# Nanobody substitutions against the anti-sigma F factor antagonist

The target is the anti-sigma F factor antagonist from Eubacteriales.

Target sequence: MKIECKKINRTLLVKLYGEIDHHYTEDIRDKIDREFNKQGCNNIILDFEDVGFMDSSGIGMIIGRYKIAQEKGGKACAFGLKDNAKRIFDMSGLNKLIACFQTKEEAINSI

Starting nanobody, numbered sequentially along the chain: EVQLVESGGGLVQTGGSLRLSCTASGSSLSDMNVGWYRQVPGTQYELVAGILEDDFIIYEDSVKGRFTISRDNAKNTLYLQMNSLKPEDTGMYYCAGIRIGSVKVSWGQGTQVTVSS

Computed backbone of the complex, before any changes:
């Protein structure tokens, strides 16, 4: 499990790699939140293109990032969800709160 | 294996109320992302209300202010209080959820809610 963060204006773009499961979600949360605050961002984009697997612990990781963006008056969105990650995201109802796009360009243009 | 059993559906007039119950066995509801889903004829299942990790609650926009989801951990039971019911709320209501850290979705058998004009 690996993450990369990049600032685009006031938006933190977070790319996730590998498998999102209960072993790594706390470390992922801490790293994202530190970068979000350090870079002074309002918005967050979660890139799932290279995520091959997500269990339901990913729901809590996503909720936390949505809350942090909302506290700054910003938006959270995602792109590249596929297979079981998309199924879990949709079933949880997070698609009612967080727009999910197919591509990076769509997600960036939405903010 | 998680099992979910719904009850409380029925026929009610527009403006009326119903309370749905879902009792779980095989897991504590507090260890799950869990919610109520409905199937309107000709459509897919849609989340009506959910209680997610850290007690984060989600409602579908059309039910906000009318429906209240709650959980009684001592009884291991999930509730949906439905007030100000409309004919559009008619459908089969399911309790469903997934244990935190799992990929397997557990579904109840459903309970019918019918709202007459």
């Amino acid at each position: 499990m690996k993450i990369e963060c990049k600032k685009i204006n006031r938006t933190l773009l977070v790319k996730l790699y590998g498998e999102i499961d209960h072993h790594y979600t706390e470390d992922i949360r801490d790293k994202i939140d530190r970068e979000f605050n350090k870079q002074g961002c309002n918005n967050i984009i979660l890139d799932f293109e290279d995520v091959g697997f997500m269990d339901s612990s990913g729901i809590g990781m996503i909720i936390g990032r949505y809350k942090i963006a909302q506290e700054k008056g910003g938006k959270a969105c995602a792109f590249g969800l596929k297979d079981n990650a998309k199924r879990i995201f949709d079933m949880s109802g997070l698609n009612k709160l967080i727009a999910c796009f197919q591509t990076k360009e769509e997600a960036i243009n939405s903010i | 294996e998680v099992q979910l059993v719904e009850s409380g559906g029925g026929l009610v007039q527009t403006g009326g109320s119903l309370r749905l119950s879902c009792t779980a066995s095989g897991s504590s509801l507090s260890d799950m992302n869990v919610g109520w889903y409905r199937q309107v004829p000709g459509t897919q299942y849609e989340l009506v209300a959910g209680i997610l990790e850290d007690d984060f609650i989600i409602y579908e926009d059309s039910v906000k202010g009318r429906f209240t989801i709650s959980r009684d951990n001592a009884k291991n039971t999930l509730y949906l209080q439905m007030n100000s019911l409309k004919p559009e709320d008619t459908g089969m209501y399911y309790c469903a959820g997934i244990r935190i850290g799992s990929v397997k979705v557990s579904w109840g058998q459903g309970t019918q809610v019918t709202v007459s004009s």

All structures and binding changes described here are computational predictions, not experimental observations.

## 1. F56->V

Binder F56, in CDR2, rests against target I63, Y66, K67 and L97. Its valine variant has lower predicted affinity than the reference, initially the starting design. Valine keeps I63 and L97 but misses Y66 and K67, suggesting that the lost coverage is costly in this background.

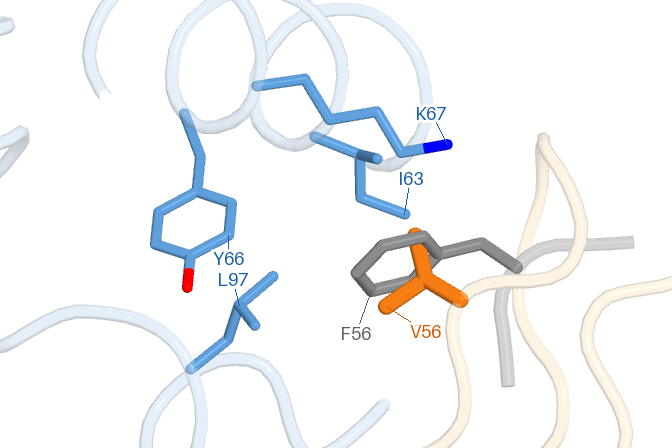
F56->V beside target I63, Y66, K67 and L97, with the old side chain gray, the new one orange and target residues blue. The close-ups each come from a single predicted structure, whose polar contacts are dashed; the text counts only contacts that most of the models share.

## 2. I98->L

In CDR3, binder I98 lies against target S56. Compared with the reference, I98->L is predicted to reduce affinity. Leucine touches the same serine, so the contacts leave the decline unexplained.

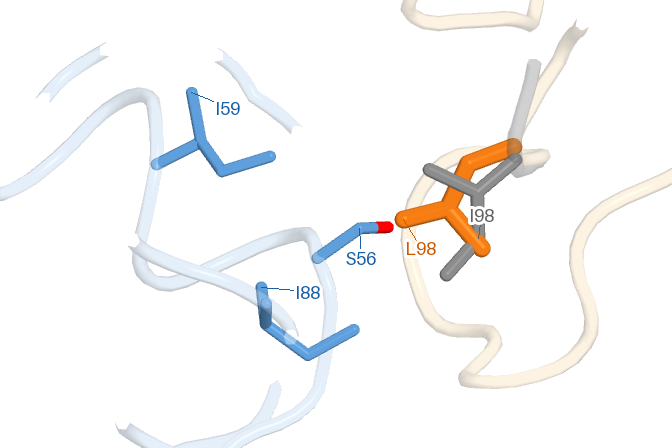
I98->L near target S56, I59 and I88.

## 3. F56->M

Methionine replaces the ring of binder F56, which covers target I63, Y66, K67 and L97. The variant's predicted affinity comes out far behind the reference. No reliable binding arrangement emerges, so any explanation is tentative, but a flexible chain may support this patch poorly.

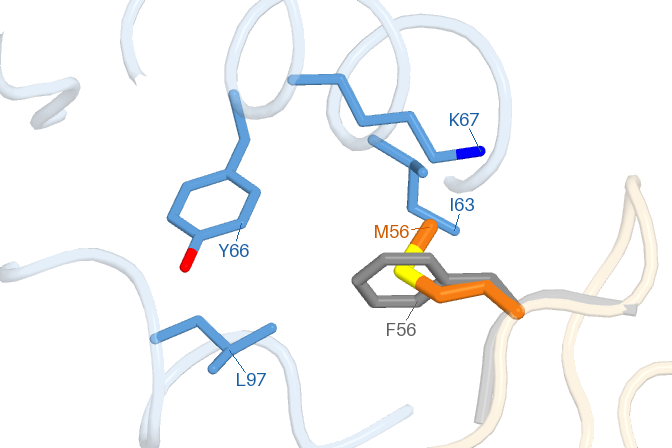
F56->M laid onto the earlier design's pose, with target I63, Y66, K67 and L97.

## 4. S102->H

Binder S102, in CDR3, hydrogen-bonds through its backbone to target S56. Following S102->H, the binder is predicted to bind more strongly, and this variant becomes the reference. The backbone bonds persist, while binder L52 gains contact with target L94. Histidine finds no new partner, so its benefit may be indirect.

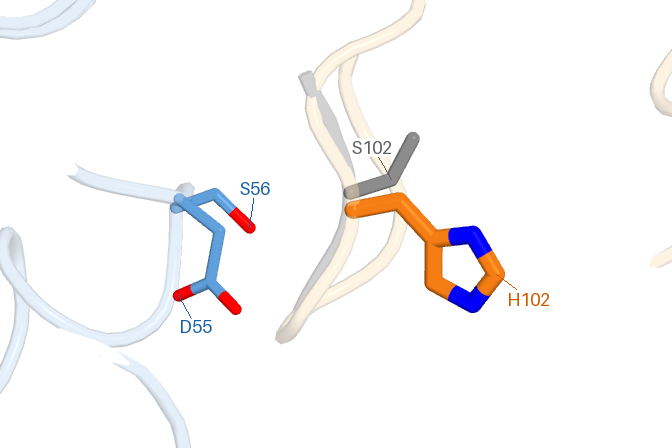
S102->H beside target D55 and S56.

## 5. V103->S

Binder V103, also in CDR3, sits against target F53, D55 and I88. For V103->S, the predicted binding verdict is unfavorable. Serine loses I88, and binder L52 loses target L94. A small polar side chain probably fills this largely hydrophobic site less well.

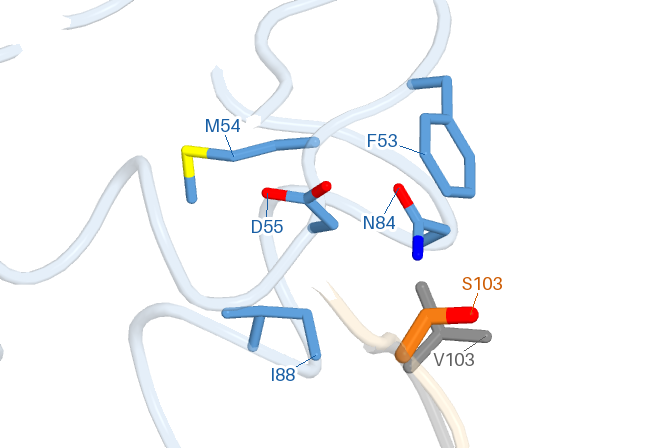
V103->S among target F53, M54, D55, N84 and I88.

## 6. E53->D

Binder E53, in CDR2, forms a salt bridge with target R29, touches target G60 and hydrogen-bonds to that glycine's backbone. The aspartate variant has higher predicted affinity and becomes the reference.

Aspartate retains the salt bridge and glycine contact without the hydrogen bond. Elsewhere, binder E60 gains a salt bridge with target K96, and binder I58 loses target L94. The shorter side chain may let the binder settle in a way that favors the new charge pair.

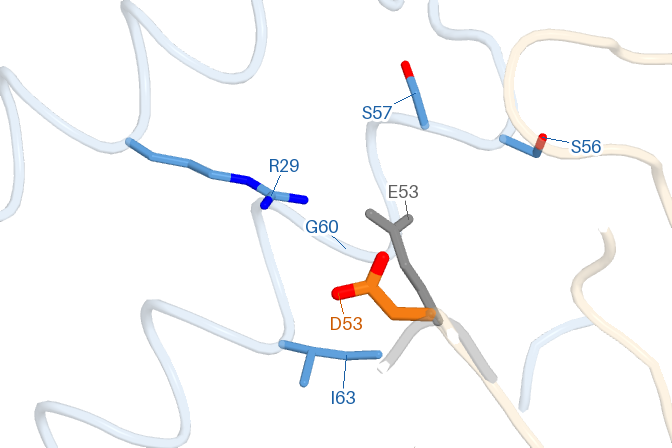
E53->D near target R29, S56, S57, G60 and I63.

## 7. Y59->W

Binder Y59, in CDR2, only grazes target K96. Y59->W is predicted to preserve affinity, and the reference stands. Tryptophan is equally peripheral, which probably explains the indifference, although binder I58 regains target L94.

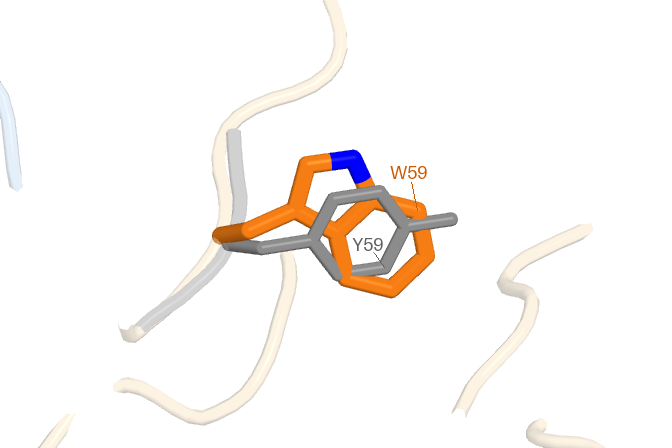
Y59->W, with no target residue close enough to be drawn.

## 8. V105->F

Binder V105, in CDR3, contacts target M91. The predicted affinity of the phenylalanine variant comes out ahead, making it the reference.

The ring also lies on M91. Binder N33 trades a hydrogen bond to target S56 for contact with target I59, binder I58 exchanges target G93 for K96, and binder L52 loses target L94. Aromatic rings pair well with methionine, but the gain could instead reflect this wider adjustment.

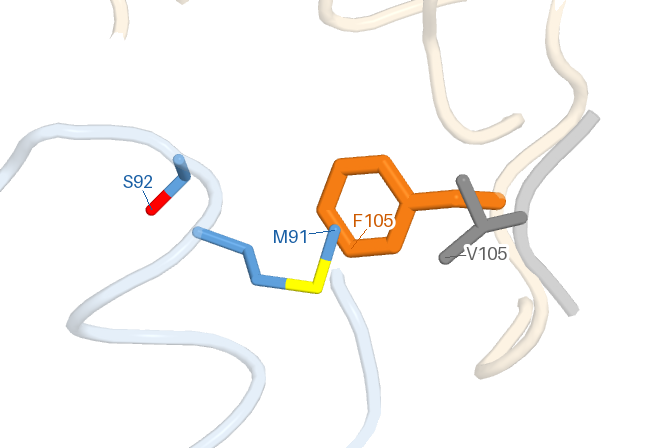
V105->F beside target M91 and S92.

## 9. V103->T

Threonine replaces binder V103, whose neighbors are target F53, D55 and I88. The binder is predicted to bind about as strongly as before, and valine stays. Unlike serine, threonine keeps all these contacts, suggesting that a branched shape matters more than strictly nonpolar character.

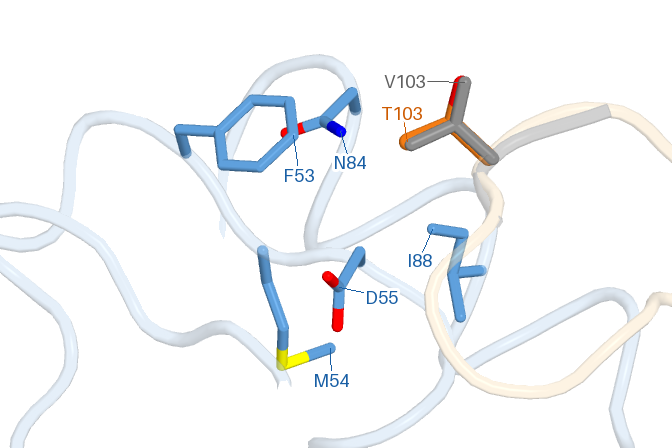
V103->T among target F53, M54, D55, N84 and I88.

## 10. D53->Q, D54->L, F56->V and R99->L

In CDR2, binder D53 pairs with target R29 and touches G60, binder D54 has no steady partner, and binder F56 covers target I63, Y66, K67 and L97. In CDR3, the backbone of binder R99 bonds to target S56. The predicted verdict on the combined substitutions is favorable, and all are carried into the new reference.

Binder Q53 gives up the salt bridge but touches target I59 and G60 and hydrogen-bonds to the G60 backbone. Binder L54 reaches target I63 and K67, V56 keeps target I63 and L97, and L99 preserves the backbone bond. L54 may replace coverage lost with the ring, offsetting a valine that was detrimental alone, but no individual substitution can be credited.

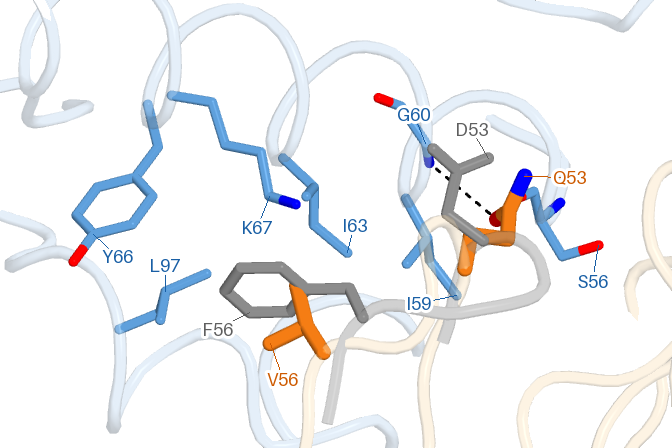
D53->Q and F56->V with target S56, I59, G60, I63, Y66, K67 and L97.

## 11. L52->I, V56->L, Y59->W and G101->P

Binder L52 touches target I63, binder V56 touches target I63 and L97, and binder Y59 skims target K96. Binder G101, in CDR3, bonds through its backbone to target S56. The combined variant has far lower predicted affinity than the reference.

The substituted CDR2 residues keep their partners, whereas P101 loses the bond and meets target H22. Proline lacks an amide hydrogen and restricts the backbone, making it a plausible cause, although this round does not isolate it.

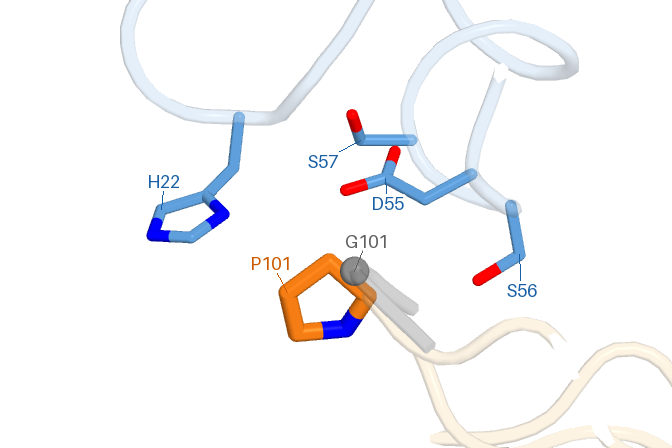
G101->P near target H22, D55, S56 and S57.

## 12. Y59->V

Valine replaces binder Y59 and its marginal approach to target K96. This substitution is predicted to preserve affinity and is not retained. Valine has no steady contact, and binder I58 loses target G93. Tolerance of both large and small residues suggests that position 59 contributes little.

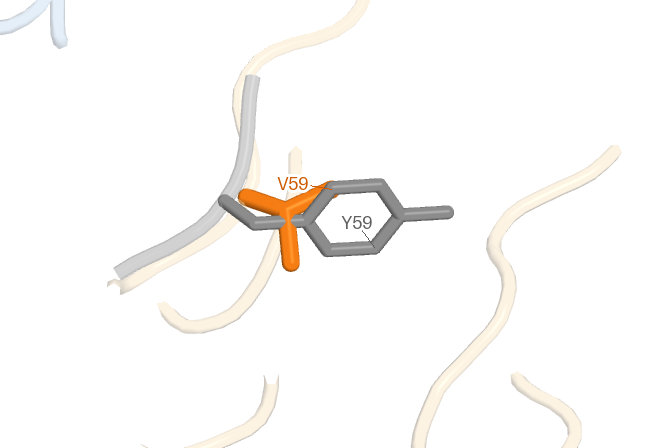
Y59->V, with no target residue near enough to show.

## 13. Q53->E

Binder Q53 contacts target I59 and G60, hydrogen-bonding to the latter's backbone. The glutamate variant's predicted affinity comes out about even, so glutamine remains. Glutamate keeps the G60 interactions but loses I59 and does not restore the bridge to target R29. Negative charge apparently offers no advantage in this background.

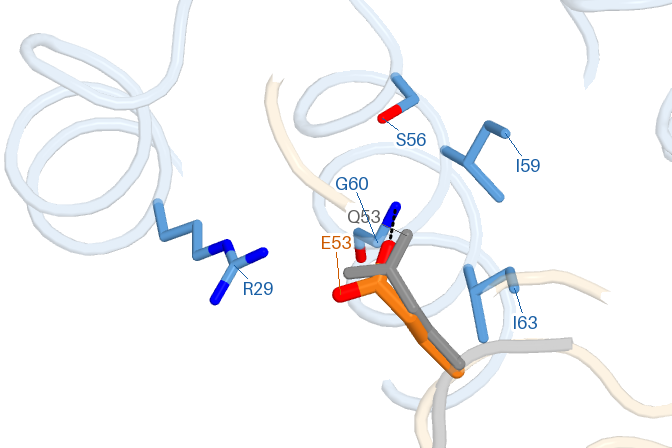
Q53->E near target R29, S56, I59, G60 and I63.

## 14. Q53->M, I58->L, I100->W and F105->D

On the binder, Q53 engages target I59 and G60, I58 touches target G93 and K96, I100 lies on target S57, and F105 on target M91. Following these substitutions, the binder is predicted to bind far more weakly.

M53 loses the hydrogen bond and merely brushes target I63, L58 exchanges target K96 for L97, and W100 adds target H22. D105 stays on target M91 and forms a salt bridge with target R87. The lost bond, added bulk or charge beside methionine could each contribute, and their effects cannot be separated.

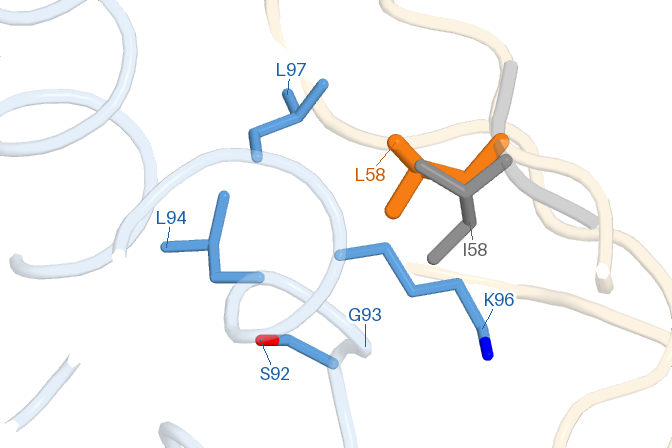
I58->L beside target S92, G93, L94, K96 and L97.

## 15. G101->I

Binder G101 makes a backbone hydrogen bond to target S56. For G101->I, the predicted verdict is strongly unfavorable. Isoleucine touches target H22 and loses that bond, while binder L99 and H102 each lose a backbone bond to the same serine. As the proline variant also suggests, the loop probably needs glycine's small size or flexibility to fit around S56.

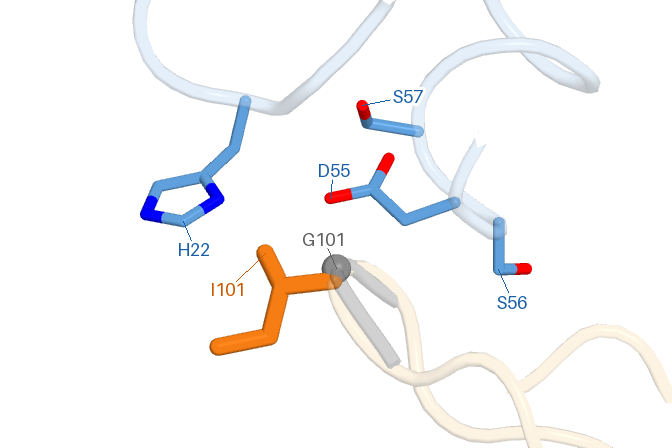
G101->I near target H22, D55, S56 and S57.

## 16. F105->S

Binder F105 rests on target M91. The serine variant has similar predicted affinity, and phenylalanine is kept. Serine still touches M91, now joined by binder Y37, while binder N33 bonds to target S56 and binder D61 pairs with target K96. These gains may offset lost contacts, so the ring appears dispensable here.

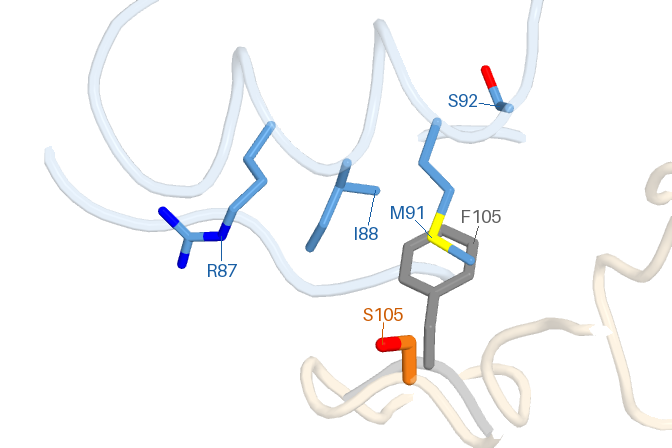
F105->S near target R87, I88, M91 and S92.

## 17. I98->Y

Binder I98 now touches target S56 and I88. I98->Y is predicted to preserve affinity, leaving the reference unchanged. Tyrosine also reaches target I59 and M91, while binder Q53 loses I59. The site evidently has room for a ring, but wider contact brings no clear benefit.

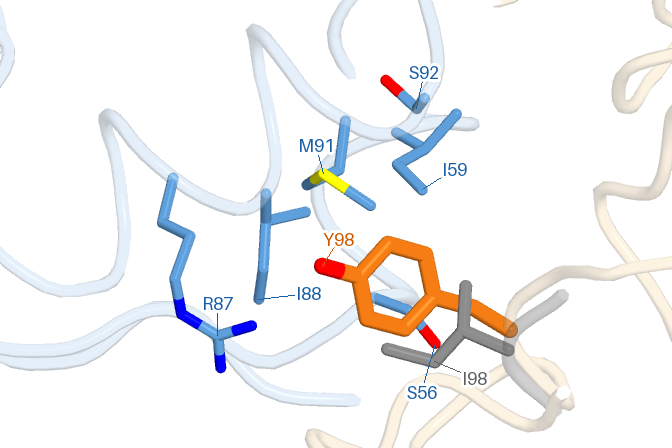
I98->Y among target S56, I59, R87, I88, M91 and S92.

## What the target favors

The best design is the reference from round 10, carrying E53->Q, D54->L, F56->V, R99->L, S102->H and V105->F. Its modelled interface is confident, and it is predicted to bind far more strongly than the starting nanobody.

Final sequence: EVQLVESGGGLVQTGGSLRLSCTASGSSLSDMNVGWYRQVPGTQYELVAGILQLDVIIYEDSVKGRFTISRDNAKNTLYLQMNSLKPEDTGMYYCAGILIGHVKFSWGQGTQVTVSS

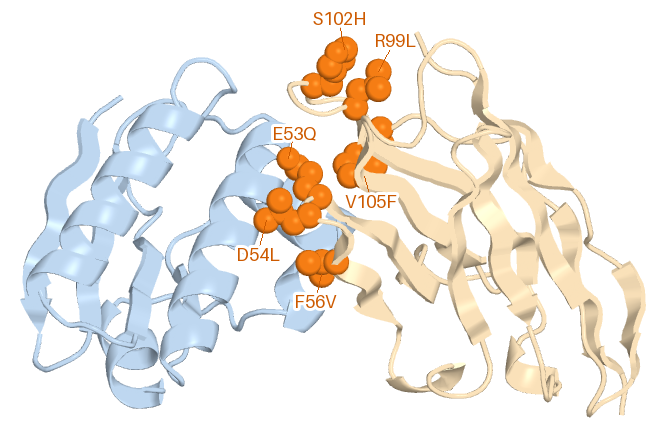
The final complex, with the target pale blue, the binder pale orange and side chains that differ from the start as orange spheres.

The predictions favor a CDR3 whose backbone, at binder positions 99, 101 and 102, hydrogen-bonds to target S56, with glycine at 101 and histidine at 102. Binder 103 suits a branched valine or threonine against target F53 and D55, and 98 accepts isoleucine or tyrosine. At binder 105, beside target M91, phenylalanine improves on valine, although serine later does about as well.

In CDR2, the predictions favor hydrophobic coverage of target I63, K67 and L97, supplied by binder L52, L54 and V56. In this setting, binder 53 suits glutamine or glutamate bonding to the backbone of target G60, while binder 59 is permissive. They argue against isoleucine, and probably proline, at binder 101, as well as serine at 103, leucine at 98, methionine at 56, and valine at 56 without accompanying changes.